# Substitutions in an antibody against an HxlR-type protein

The target is an HxlR-type helix-turn-helix domain protein from Cuniculiplasma: MMMNTVNKNQEICPIVETIKVIGGKWELTIIRYLSDRPMRFNELLRNAHGISSRTLSRILKILMEKGLVKRELISLQPVVVLYSLTESGSEIRPVIDALRKWGEKYITSGENTIY

The starting antibody Fv has these heavy (HC) and light (LC) variable domains: VH: QVQLQQSGAELVKPGASVKLSCKASGYSFTFFFMYWVKQRPGQGLEWIGEINPDTGVTNFNEKFKSKATLTVDKSSSTAYMQLSSLTSEDSAVYYCTRYPYDDYWGQGTLVTVSA VL: DIQMTQSPASLSVSVGETVTITCRASENIKNYLAWYQQKQGKSPQLLVYAASKLADGVPSRFSGSGSGTQYSLKINSLQSEDFGSYYCQHLYSGPLTFGGGTKLEIK

In silico complex, binder last:
Amino acid sequence: MMMNTVNKNQEICPIVETIKVIGGKWELTIIRYLSDRPMRFNELLRNAHGISSRTLSRILKILMEKGLVKRELISLQPVVVLYSLTESGSEIRPVIDALRKWGEKYITSGENTIY
Amino acid sequence: QVQLQQSGAELVKPGASVKLSCKASGYSFTFFFMYWVKQRPGQGLEWIGEINPDTGVTNFNEKFKSKATLTVDKSSSTAYMQLSSLTSEDSAVYYCTRYPYDDYWGQGTLVTVSA
Amino acid sequence: DIQMTQSPASLSVSVGETVTITCRASENIKNYLAWYQQKQGKSPQLLVYAASKLADGVPSRFSGSGSGTQYSLKINSLQSEDFGSYYCQHLYSGPLTFGGGTKLEIK
């Protein structure tokens, strides 16, 4: 019989777990666009500079599986599908605003401009 | 401090073109969409279209698609709207605004089309 | 295109009164609605976003409500600085159209 080991040594860091979901190259950018309004796949694809359609599809699938994004069919003639944040996904907006303000002050301000 | 500074009033003849500018300061210019709004004297607001300053991608109200051209200059953090084939119907105040939910509008540019 | 029908077109009211302005969308806009105030000669200013959330610095006498196709802006205990024009705008899909506006005048 295998020895029964109680493994409670894992402390769950909410920031680390959040980074695992949204910390990739594109995830915050997509969430940021959707925090403003619903978008069609091709709107997201055009606006997320340099993303492939395969990568966008994979990211949207992961965000939907995590309950942060939803996909809705809103018309059949013509077929219109919109992606939007769920209620829980939309609660990330203050975090995005804080990241933007901090980044504007310390990362992308004139301190990082060659000019 | 976020500021959108628009170019000065224009008095132009029918059939001409005009190019309006909107200079952004105090934030990362390419992070936000910018959209343009028309307001005829004593009338309501009309959404003209939007541009993503990072990618140059535009979307238009169909009514304005052949009238307006939207561009940006990243190096000067300036958005432009060119209005072509001007008529008296184009006499209006034109606003630029950072999209959305942040309350930053330009002061407006008056365009007067007069023979 | 989603059409926004705003009513009334104008109101004549006194300081201290309560005002309700309504906005109807031609289709469900899922609370992607903003309200703006515009004083004469000035740029519009955001009052409410996401149908019911007050923009920063907006007095609590303003409130937004509604869902689906029907939305309202309410101004409790009107102040002298509240006179001007009010606009709704949807931020849902397609052209981001505005309502026709409501002019709020001193009685």
């Amino acid at each position: 019989m295998m020895m029964n080991t109680v493994n409670k040594n894992q402390e769950i860091c909410p920031i680390v777990e959040t980074i695992k979901v949204i910390g990739g190259k594109w995830e915050l950018t997509i969430i940021r666009y959707l925090s403003d309004r619903p978008m069609r796949f091709n709107e997201l694809l055009r606006n997320a500079h340099g993303i492939s359609s395969r990568t966008l599809s994979r990211i949207l699938k992961i965000l939907m599986e995590k309950g942060l994004v939803k996909r809705e069919l809103i018309s059949l003639q013509p077929v219109v599908v919109l992606y939007s944040l769920t209620e829980s996904g939309s609660e990330i907006r203050p975090v995005i605003d804080a990241l933007r303000k901090w980044g504007e002050k310390y990362i992308t301000s004139g301190e990082n401009t060659i000019y | 401090q976020v500021q959108l500074q628009q170019s000065g009033a224009e008095l132009v003849k029918p059939g001409a073109s005009v190019k309006l500018s909107c200079k952004a300061s105090g934030y990362s210019f390419t992070f936000f969409f910018m959209y343009w709004v028309k307001q005829r004297p004593g009338q309501g607001l009309e959404w003209i279209g939007e541009i993503n300053p990072d990618t140059g991608v535009t979307n238009f109200n169909e009514k304005f698609k052949s009238k307006a051209t939207l561009t940006v200059d990243k190096s000067s953090s300036t958005a432009y709207m060119q209005l072509s084939s001007l008529t008296s119907e184009d006499s209006a105040v034109y606003y630029c605004t950072r999209y959305p939910y942040d309350d930053y509008w330009g002061q407006g540019t008056l365009v007067t089309v007069s023979a | 295109d989603i059409q926004m029908t705003q009513s009334p077109a104008s109101l004549s009211v006194s300081v201290g009164e309560t005002v309700t302005i309504t906005c109807r969308a031609s289709e469900n806009i899922k609370n992607y609605l903003a309200w703006y105030q515009q004083k004469q000669g000035k740029s519009p200013q955001l009052l409410v976003y996401a149908a019911s959330k007050l923009a920063d610095g907006v007095p609590s006498r303003f409130s937004g409500s509604g869902s689906g196709t029907q939305y309202s802006l309410k101004i409790n205990s009107l102040q002298s600085e509240d006179f001007g024009s009010y606009y709704c705008q949807h931020l849902y899909s397609g052209p981001l159209t505005f309502g026709g506006g409501t002019k709020l005048e001193i009685k």

Numbering runs sequentially along each chain, and residues without an HC or LC label belong to the target. None of these antibodies was made or assayed, so all structures and outcomes are computed.

The site is rich in charged residues. The HC loops meet helices bearing R32, Y33, D36, R46, N47, R93, R100 and E104, along with the loop residue R37. The LC reaches P38 and the strand residues E72 and L82. Each step is compared with the parent sequence, the best design up to that point.

## Step 1: HC F32→Y, F33→H, D54→L and D103→S

These substitutions are disfavored by the calculation, which finds no reliable pose. In the parent, HC F32 rests against R100 and HC F33 against Y33 and N47, while the two aspartates make little or no contact. Histidine may fill the phenylalanine's place poorly, but the cause cannot be assigned.

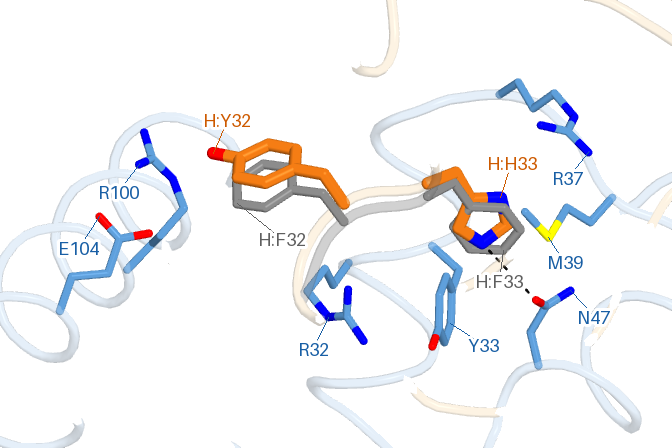
HC F33→H and F32→Y near Y33, N47 and R100, with old side chains gray, new ones orange and target residues blue. Throughout, dashed lines are the polar contacts of just the one model drawn; the discussion ignores those that don't recur across predictions.

## Step 2: HC N52→V, T58→W and Y99→H

Predicted binding is weaker, and the pose is again uncertain. HC N52 in CDR-H2 hydrogen-bonds to Y33 and N47, which a valine side chain cannot do. The set also replaces HC Y99, lying against D36 and R37, and puts a bulky ring at the peripheral HC T58.

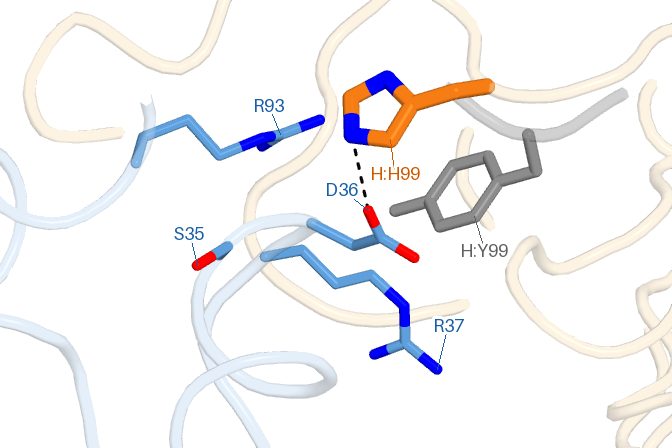
HC Y99→H near D36, R37 and R93.

## Step 3: LC K30→R

LC K30→R is predicted to boost binding. This CDR-L1 position forms a salt bridge with E72 both before and after. Arginine's longer reach and broad guanidinium group may suit the carboxylate better. The variant becomes the parent sequence.

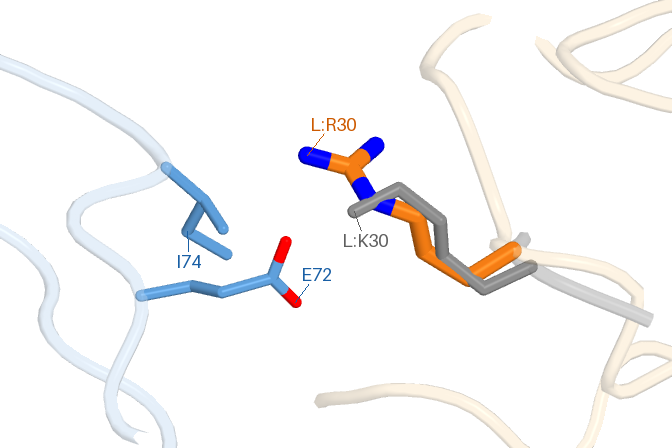
LC K30→R beside E72 and I74.

## Step 4: HC F31→Y, E50→Y and D54→Q

This variant is expected to be a weaker binder. HC Y50 hydrogen-bonds to E43 and N47 but gives up the salt bridge with R37, a plausible cost. HC Y31 keeps the R32 and R100 contacts while losing I96, and HC Q54 finds no partner. Hydrogen bonds from HC S28 to E104 and HC N59 to R46 also disappear.

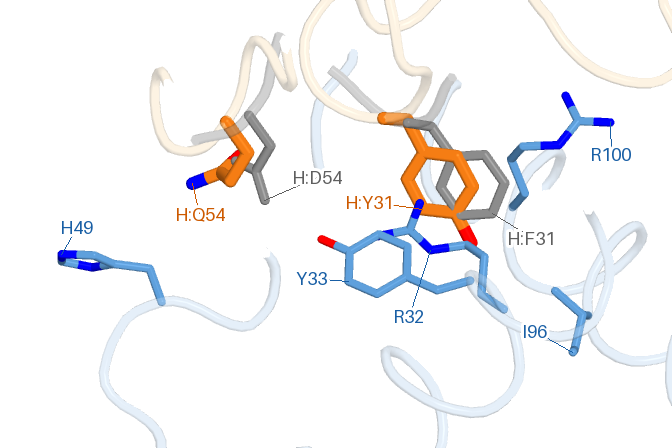
HC F31→Y and D54→Q with R32, Y33, H49, I96 and R100.

## Step 5: HC D54→S with LC L91→Y, Y92→F and S93→T

The calculation favors this combination. In CDR-L3, LC F92 retains P38 and L82 and adds I74, while LC T93 settles against L82. Fuller coverage of this nonpolar patch may explain the gain. LC Y91 only brushes D36, R37 and P38, and HC S54 has no lasting contact. All four are carried forward.

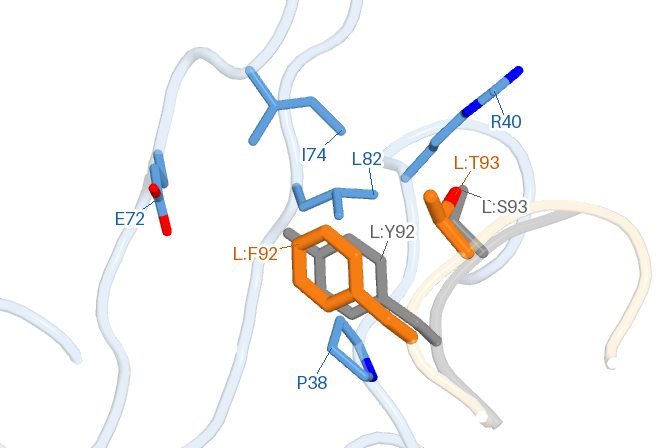
LC Y92→F and S93→T at P38, I74 and L82.

## Step 6: HC F32→Y and T55→N with LC R30→L and F92→L

Together these are predicted to diminish binding sharply. LC L30 trades the E72 salt bridge for contact with I74, and LC L92 meets the same nonpolar patch without a ring. HC Y32 gains hydrogen bonds to D97 and R100, and HC N55 gains one to the N47 backbone. The LC changes, especially the lost charge, seem the likelier cost.

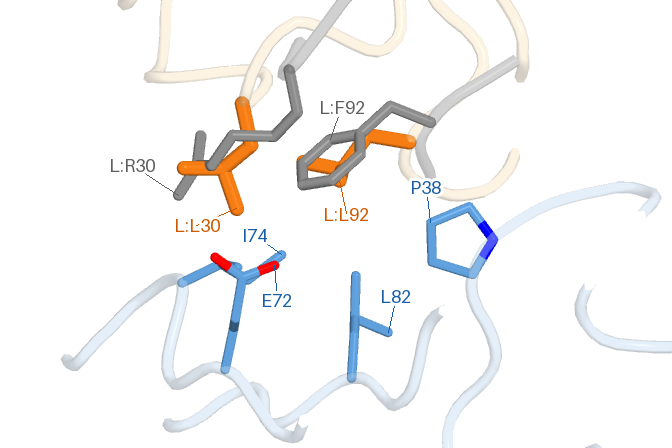
LC F92→L and R30→L with P38, E72, I74 and L82.

## Step 7: HC F33→Y, T58→Y, N59→S and Y99→F

The calculation disfavors this set. HC Y33 stays against target Y33 and M39 and hydrogen-bonds to N47. In CDR-H3, HC F99 lacks the hydroxyl that bonded to R93 and only grazes D36. HC positions 58 and 59 lose their faint contacts, and the HC S28 bond to E104 breaks. No single loss clearly accounts for the result.

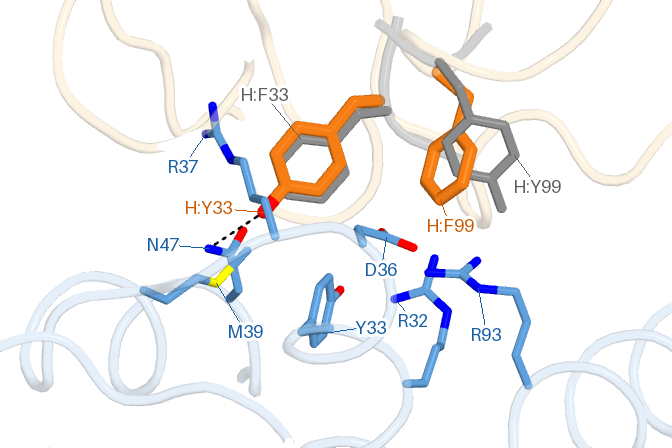
HC F33→Y and Y99→F with Y33, D36, M39, N47 and R93.

## Step 8: HC F31→Y and Y99→S with LC G94→A and P95→Q

Predicted binding is stronger, though the contacts say little about why. HC Y31 preserves the R32 and R100 interactions, LC A94 just reaches R37 and E43, and LC Q95 makes no steady contact. HC S99 gives up D36 and R93, but neighboring HC P100 now lies against D36, so the tyrosine appears dispensable here. All four enter the parent sequence.

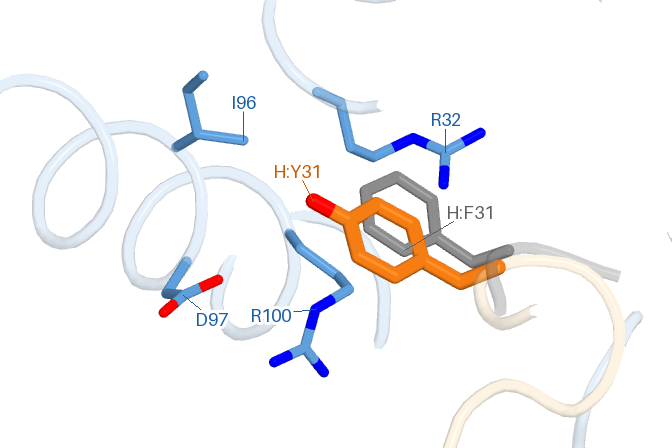
HC F31→Y among R32, I96, D97 and R100.

## Step 9: LC F92→V

LC F92→V is predicted to be harmful. Phenylalanine spans P38, I74 and L82, whereas valine loses I74 and scarcely reaches the other two. As a lone substitution, it is good evidence that this patch needs a large side chain as well as a nonpolar one.

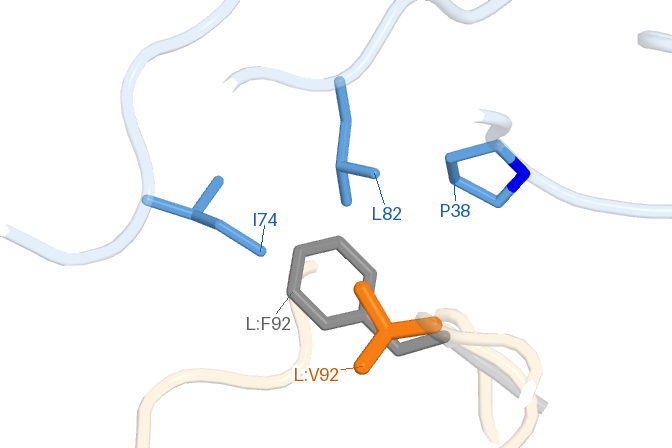
LC F92→V facing P38, I74 and L82.

## Step 10: HC T55→N

HC T55→N is predicted to be harmless, leaving binding about the same. Threonine sits loosely by N47 and H49, and asparagine adds a hydrogen bond to the N47 backbone. That bond may only repay the cost of displacing water. The parent is unchanged.

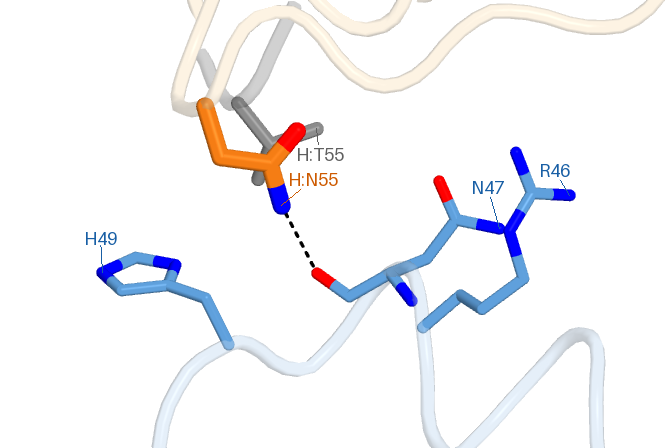
HC T55→N near R46, N47 and H49.

## Step 11: HC Y35→D and T58→V with LC Y91→F

This variant is expected to be a much weaker binder. HC D35 loses a light contact with R37, HC V58 loses a backbone hydrogen bond to R46, and LC F91 no longer reaches D36. These losses look modest for the outcome. HC position 35 usually lies near the junction of the two domains, where a charge could unsettle the loops.

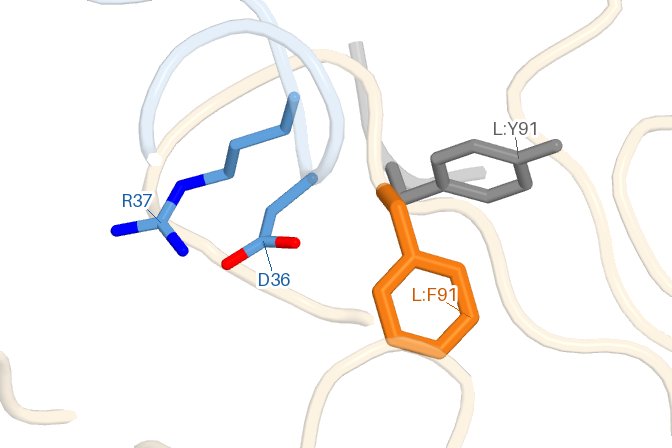
LC Y91→F beside D36 and R37.

## Step 12: HC S54→N and Y101→E with LC Y91→L

The calculation strongly disfavors this trio. HC E101 gains a salt bridge with R93, but HC P100 loses its contact with D36. A carboxylate so near D36 may be unwelcome. HC N54 only skims Y115, and LC L91 keeps the tyrosine's light contacts, so the explanation stays tentative.

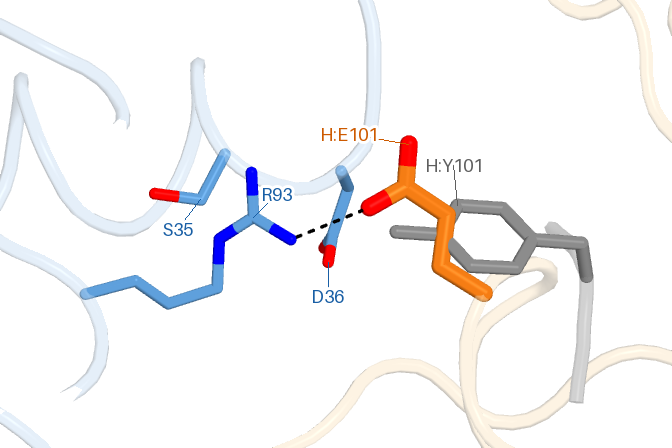
HC Y101→E with S35, D36 and R93.

## Step 13: HC F33→L and Y101→L with LC Y91→R

Predicted binding is far weaker, and the antibody shifts on the target. LC R91 pairs with D36 and HC L101 meets R32, but HC L33 loses N47. CDR-H1 also loses its hold on E104 and its packing against R32, while HC R98 approaches the like-charged R100. The new salt bridge apparently cannot offset these disruptions.

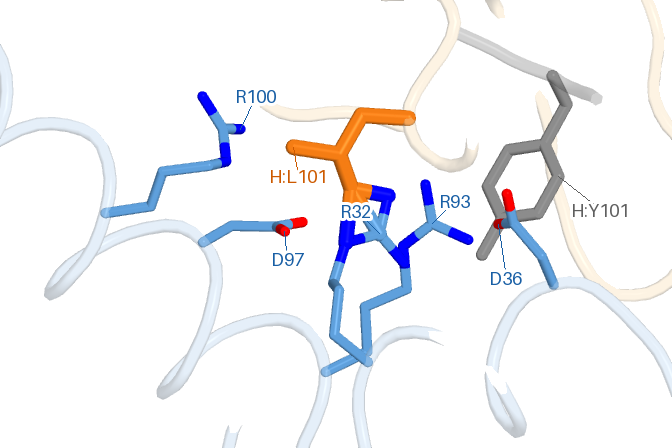
HC Y101→L near R32, D36 and R93, with the old binder laid onto the new pose.

## Step 14: HC Y35→W and N52→V with LC A94→G

These substitutions are predicted to be very harmful, and the pose moves. HC V52 remains near Y33 and N47 but forms neither hydrogen bond, while HC W35 and LC G94 lose their marginal contacts with R37. As in step 2, removing the asparagine is a likely cost, though it is not isolated.

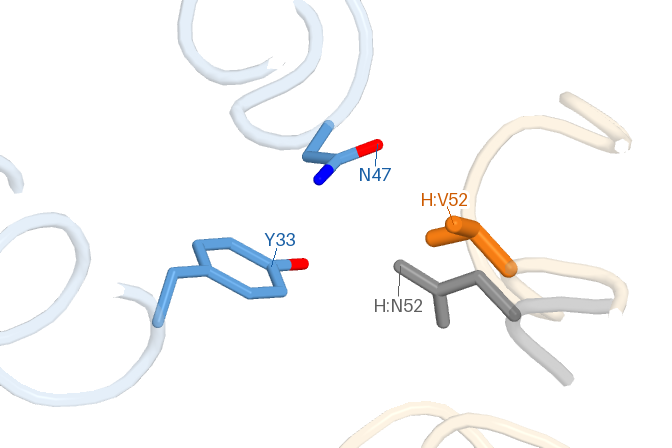
HC N52→V beside Y33 and N47.

## Step 15: HC Y31→K, N52→Y, P100→K and Y101→F

This set is predicted to diminish binding greatly, and no dependable pose emerges. It replaces the ring against R32 and R100, the amide bonded to Y33 and N47, and the proline against D36. HC Y101 has only light contacts to lose. Two added lysines may also be repelled by this arginine-rich surface.

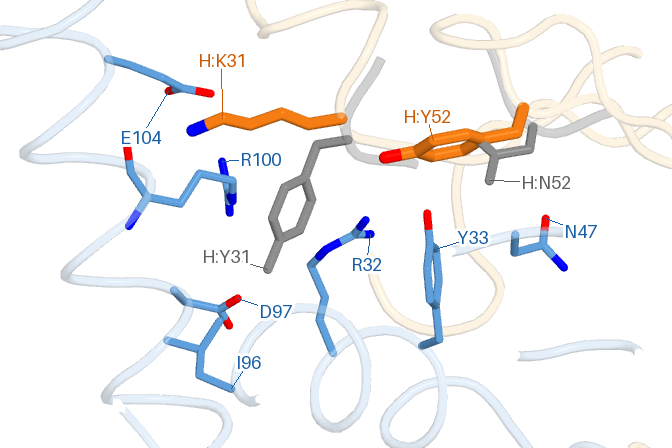
HC Y31→K and N52→Y near R32, Y33, N47 and R100, with the variant laid onto the earlier design's pose.

## Step 16: HC F32→Y, T55→N and D102→S

This variant is expected to be a stronger binder. HC Y32 sits more loosely by R100 than phenylalanine did, and HC position 102 has no steady contact before or after. Nearby, however, HC S28 gains a hydrogen bond to R100, HC Y31 gains one to D97, and HC P100 reaches R37, although some contact with E104 is lost.

HC N55 again bonds to the N47 backbone. Since it was neutral alone, the gain probably involves the other substitutions resettling the loops. All three are carried forward.

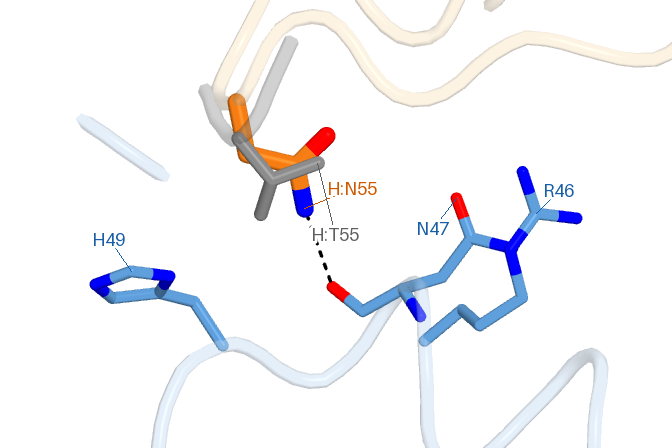
HC T55→N with R46, N47 and H49.

## Step 17: HC S54→N, V57→T and Y101→H with LC T93→K

Predicted binding is weaker. HC N54 and HC T57 add hydrogen bonds to the backbones of Y115 and R46. However, HC T57 loses valine's packing on N47, HC T58 loses its R46 bond, and HC P100 leaves R37. HC H101 and LC K93 also shed light contacts. The added polar bonds seem a poor trade for the previous fit.

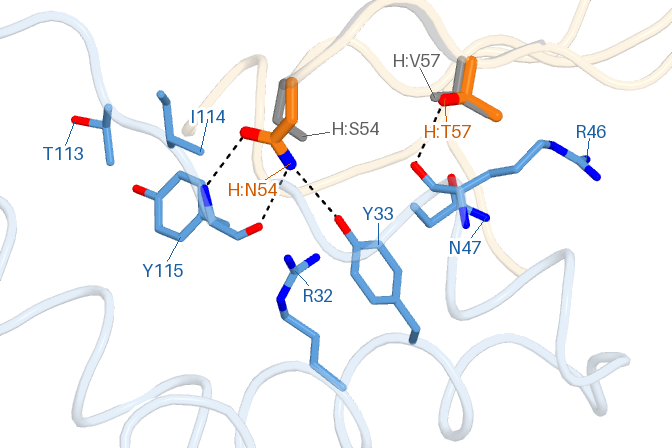
HC S54→N and V57→T with R46, N47, I114 and Y115.

## Step 18: HC Y31→F, F33→H and S54→L with LC Y91→L

The calculation heavily disfavors these substitutions. HC F31 gains I96 but loses Y115 and the D97 hydrogen bond. HC H33 bonds to N47 yet gives up packing on target Y33 and M39. HC L54 leaves I114, and LC L91 leaves D36. The cost is probably shared among several positions.

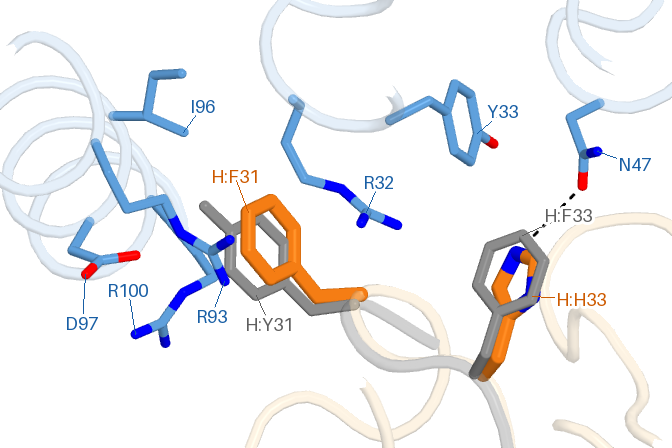
HC Y31→F and F33→H with R32, Y33, N47, I96 and D97.

## What this target wants from a binder

The best design comes from step 16 and combines the substitutions of steps 3, 5, 8 and 16. Its modelled interface is confident, and its predicted binding is far stronger than the starting antibody's.

Its sequences are: VH: QVQLQQSGAELVKPGASVKLSCKASGYSFTYYFMYWVKQRPGQGLEWIGEINPSNGVTNFNEKFKSKATLTVDKSSSTAYMQLSSLTSEDSAVYYCTRSPYSDYWGQGTLVTVSA VL: DIQMTQSPASLSVSVGETVTITCRASENIRNYLAWYQQKQGKSPQLLVYAASKLADGVPSRFSGSGSGTQYSLKINSLQSEDFGSYYCQHYFTAQLTFGGGTKLEIK

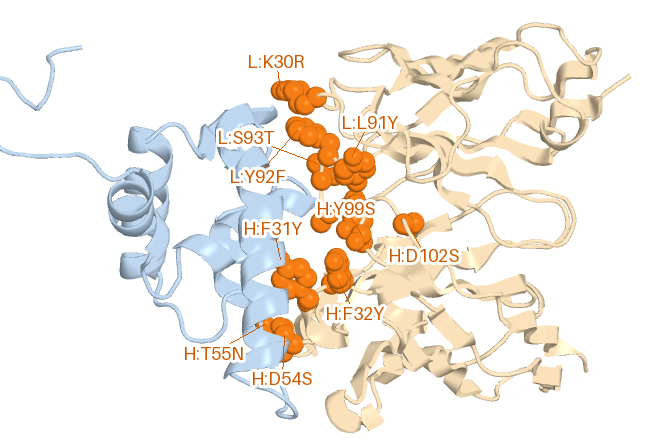
The whole final complex, with the target pale blue, the binder pale orange and side chains that differ from the start as orange spheres.

On the LC, the predictions favor arginine at position 30 opposite E72 and a large hydrophobic ring at position 92 across P38, I74 and L82. Single substitutions support both preferences.

The HC evidence comes mostly from combinations and is less certain. It favors tyrosine at HC 31, lying against R32 and R100 while bonding to D97, and phenylalanine at HC 33, covering Y33, M39 and N47. It also favors keeping HC E50 paired with R37, the HC N52 amide bonded to Y33 and N47, and compact nonpolar HC V57 and HC P100 against R46 and D36, respectively. HC S28, HC T30, HC T58 and HC N59 supply surrounding hydrogen bonds.

The predictions argue against shrinking LC F92, removing the charge at LC 30 or HC 50, and placing lysines near the target's arginines. Every variant that replaces HC F33, HC Y35, HC N52, HC Y101 or LC Y91 is disfavored, even though some of these residues contact the target only lightly. A new hydrogen bond or salt bridge is not enough by itself, and the predictions favor additions that leave the main packing and existing charge pairs in place.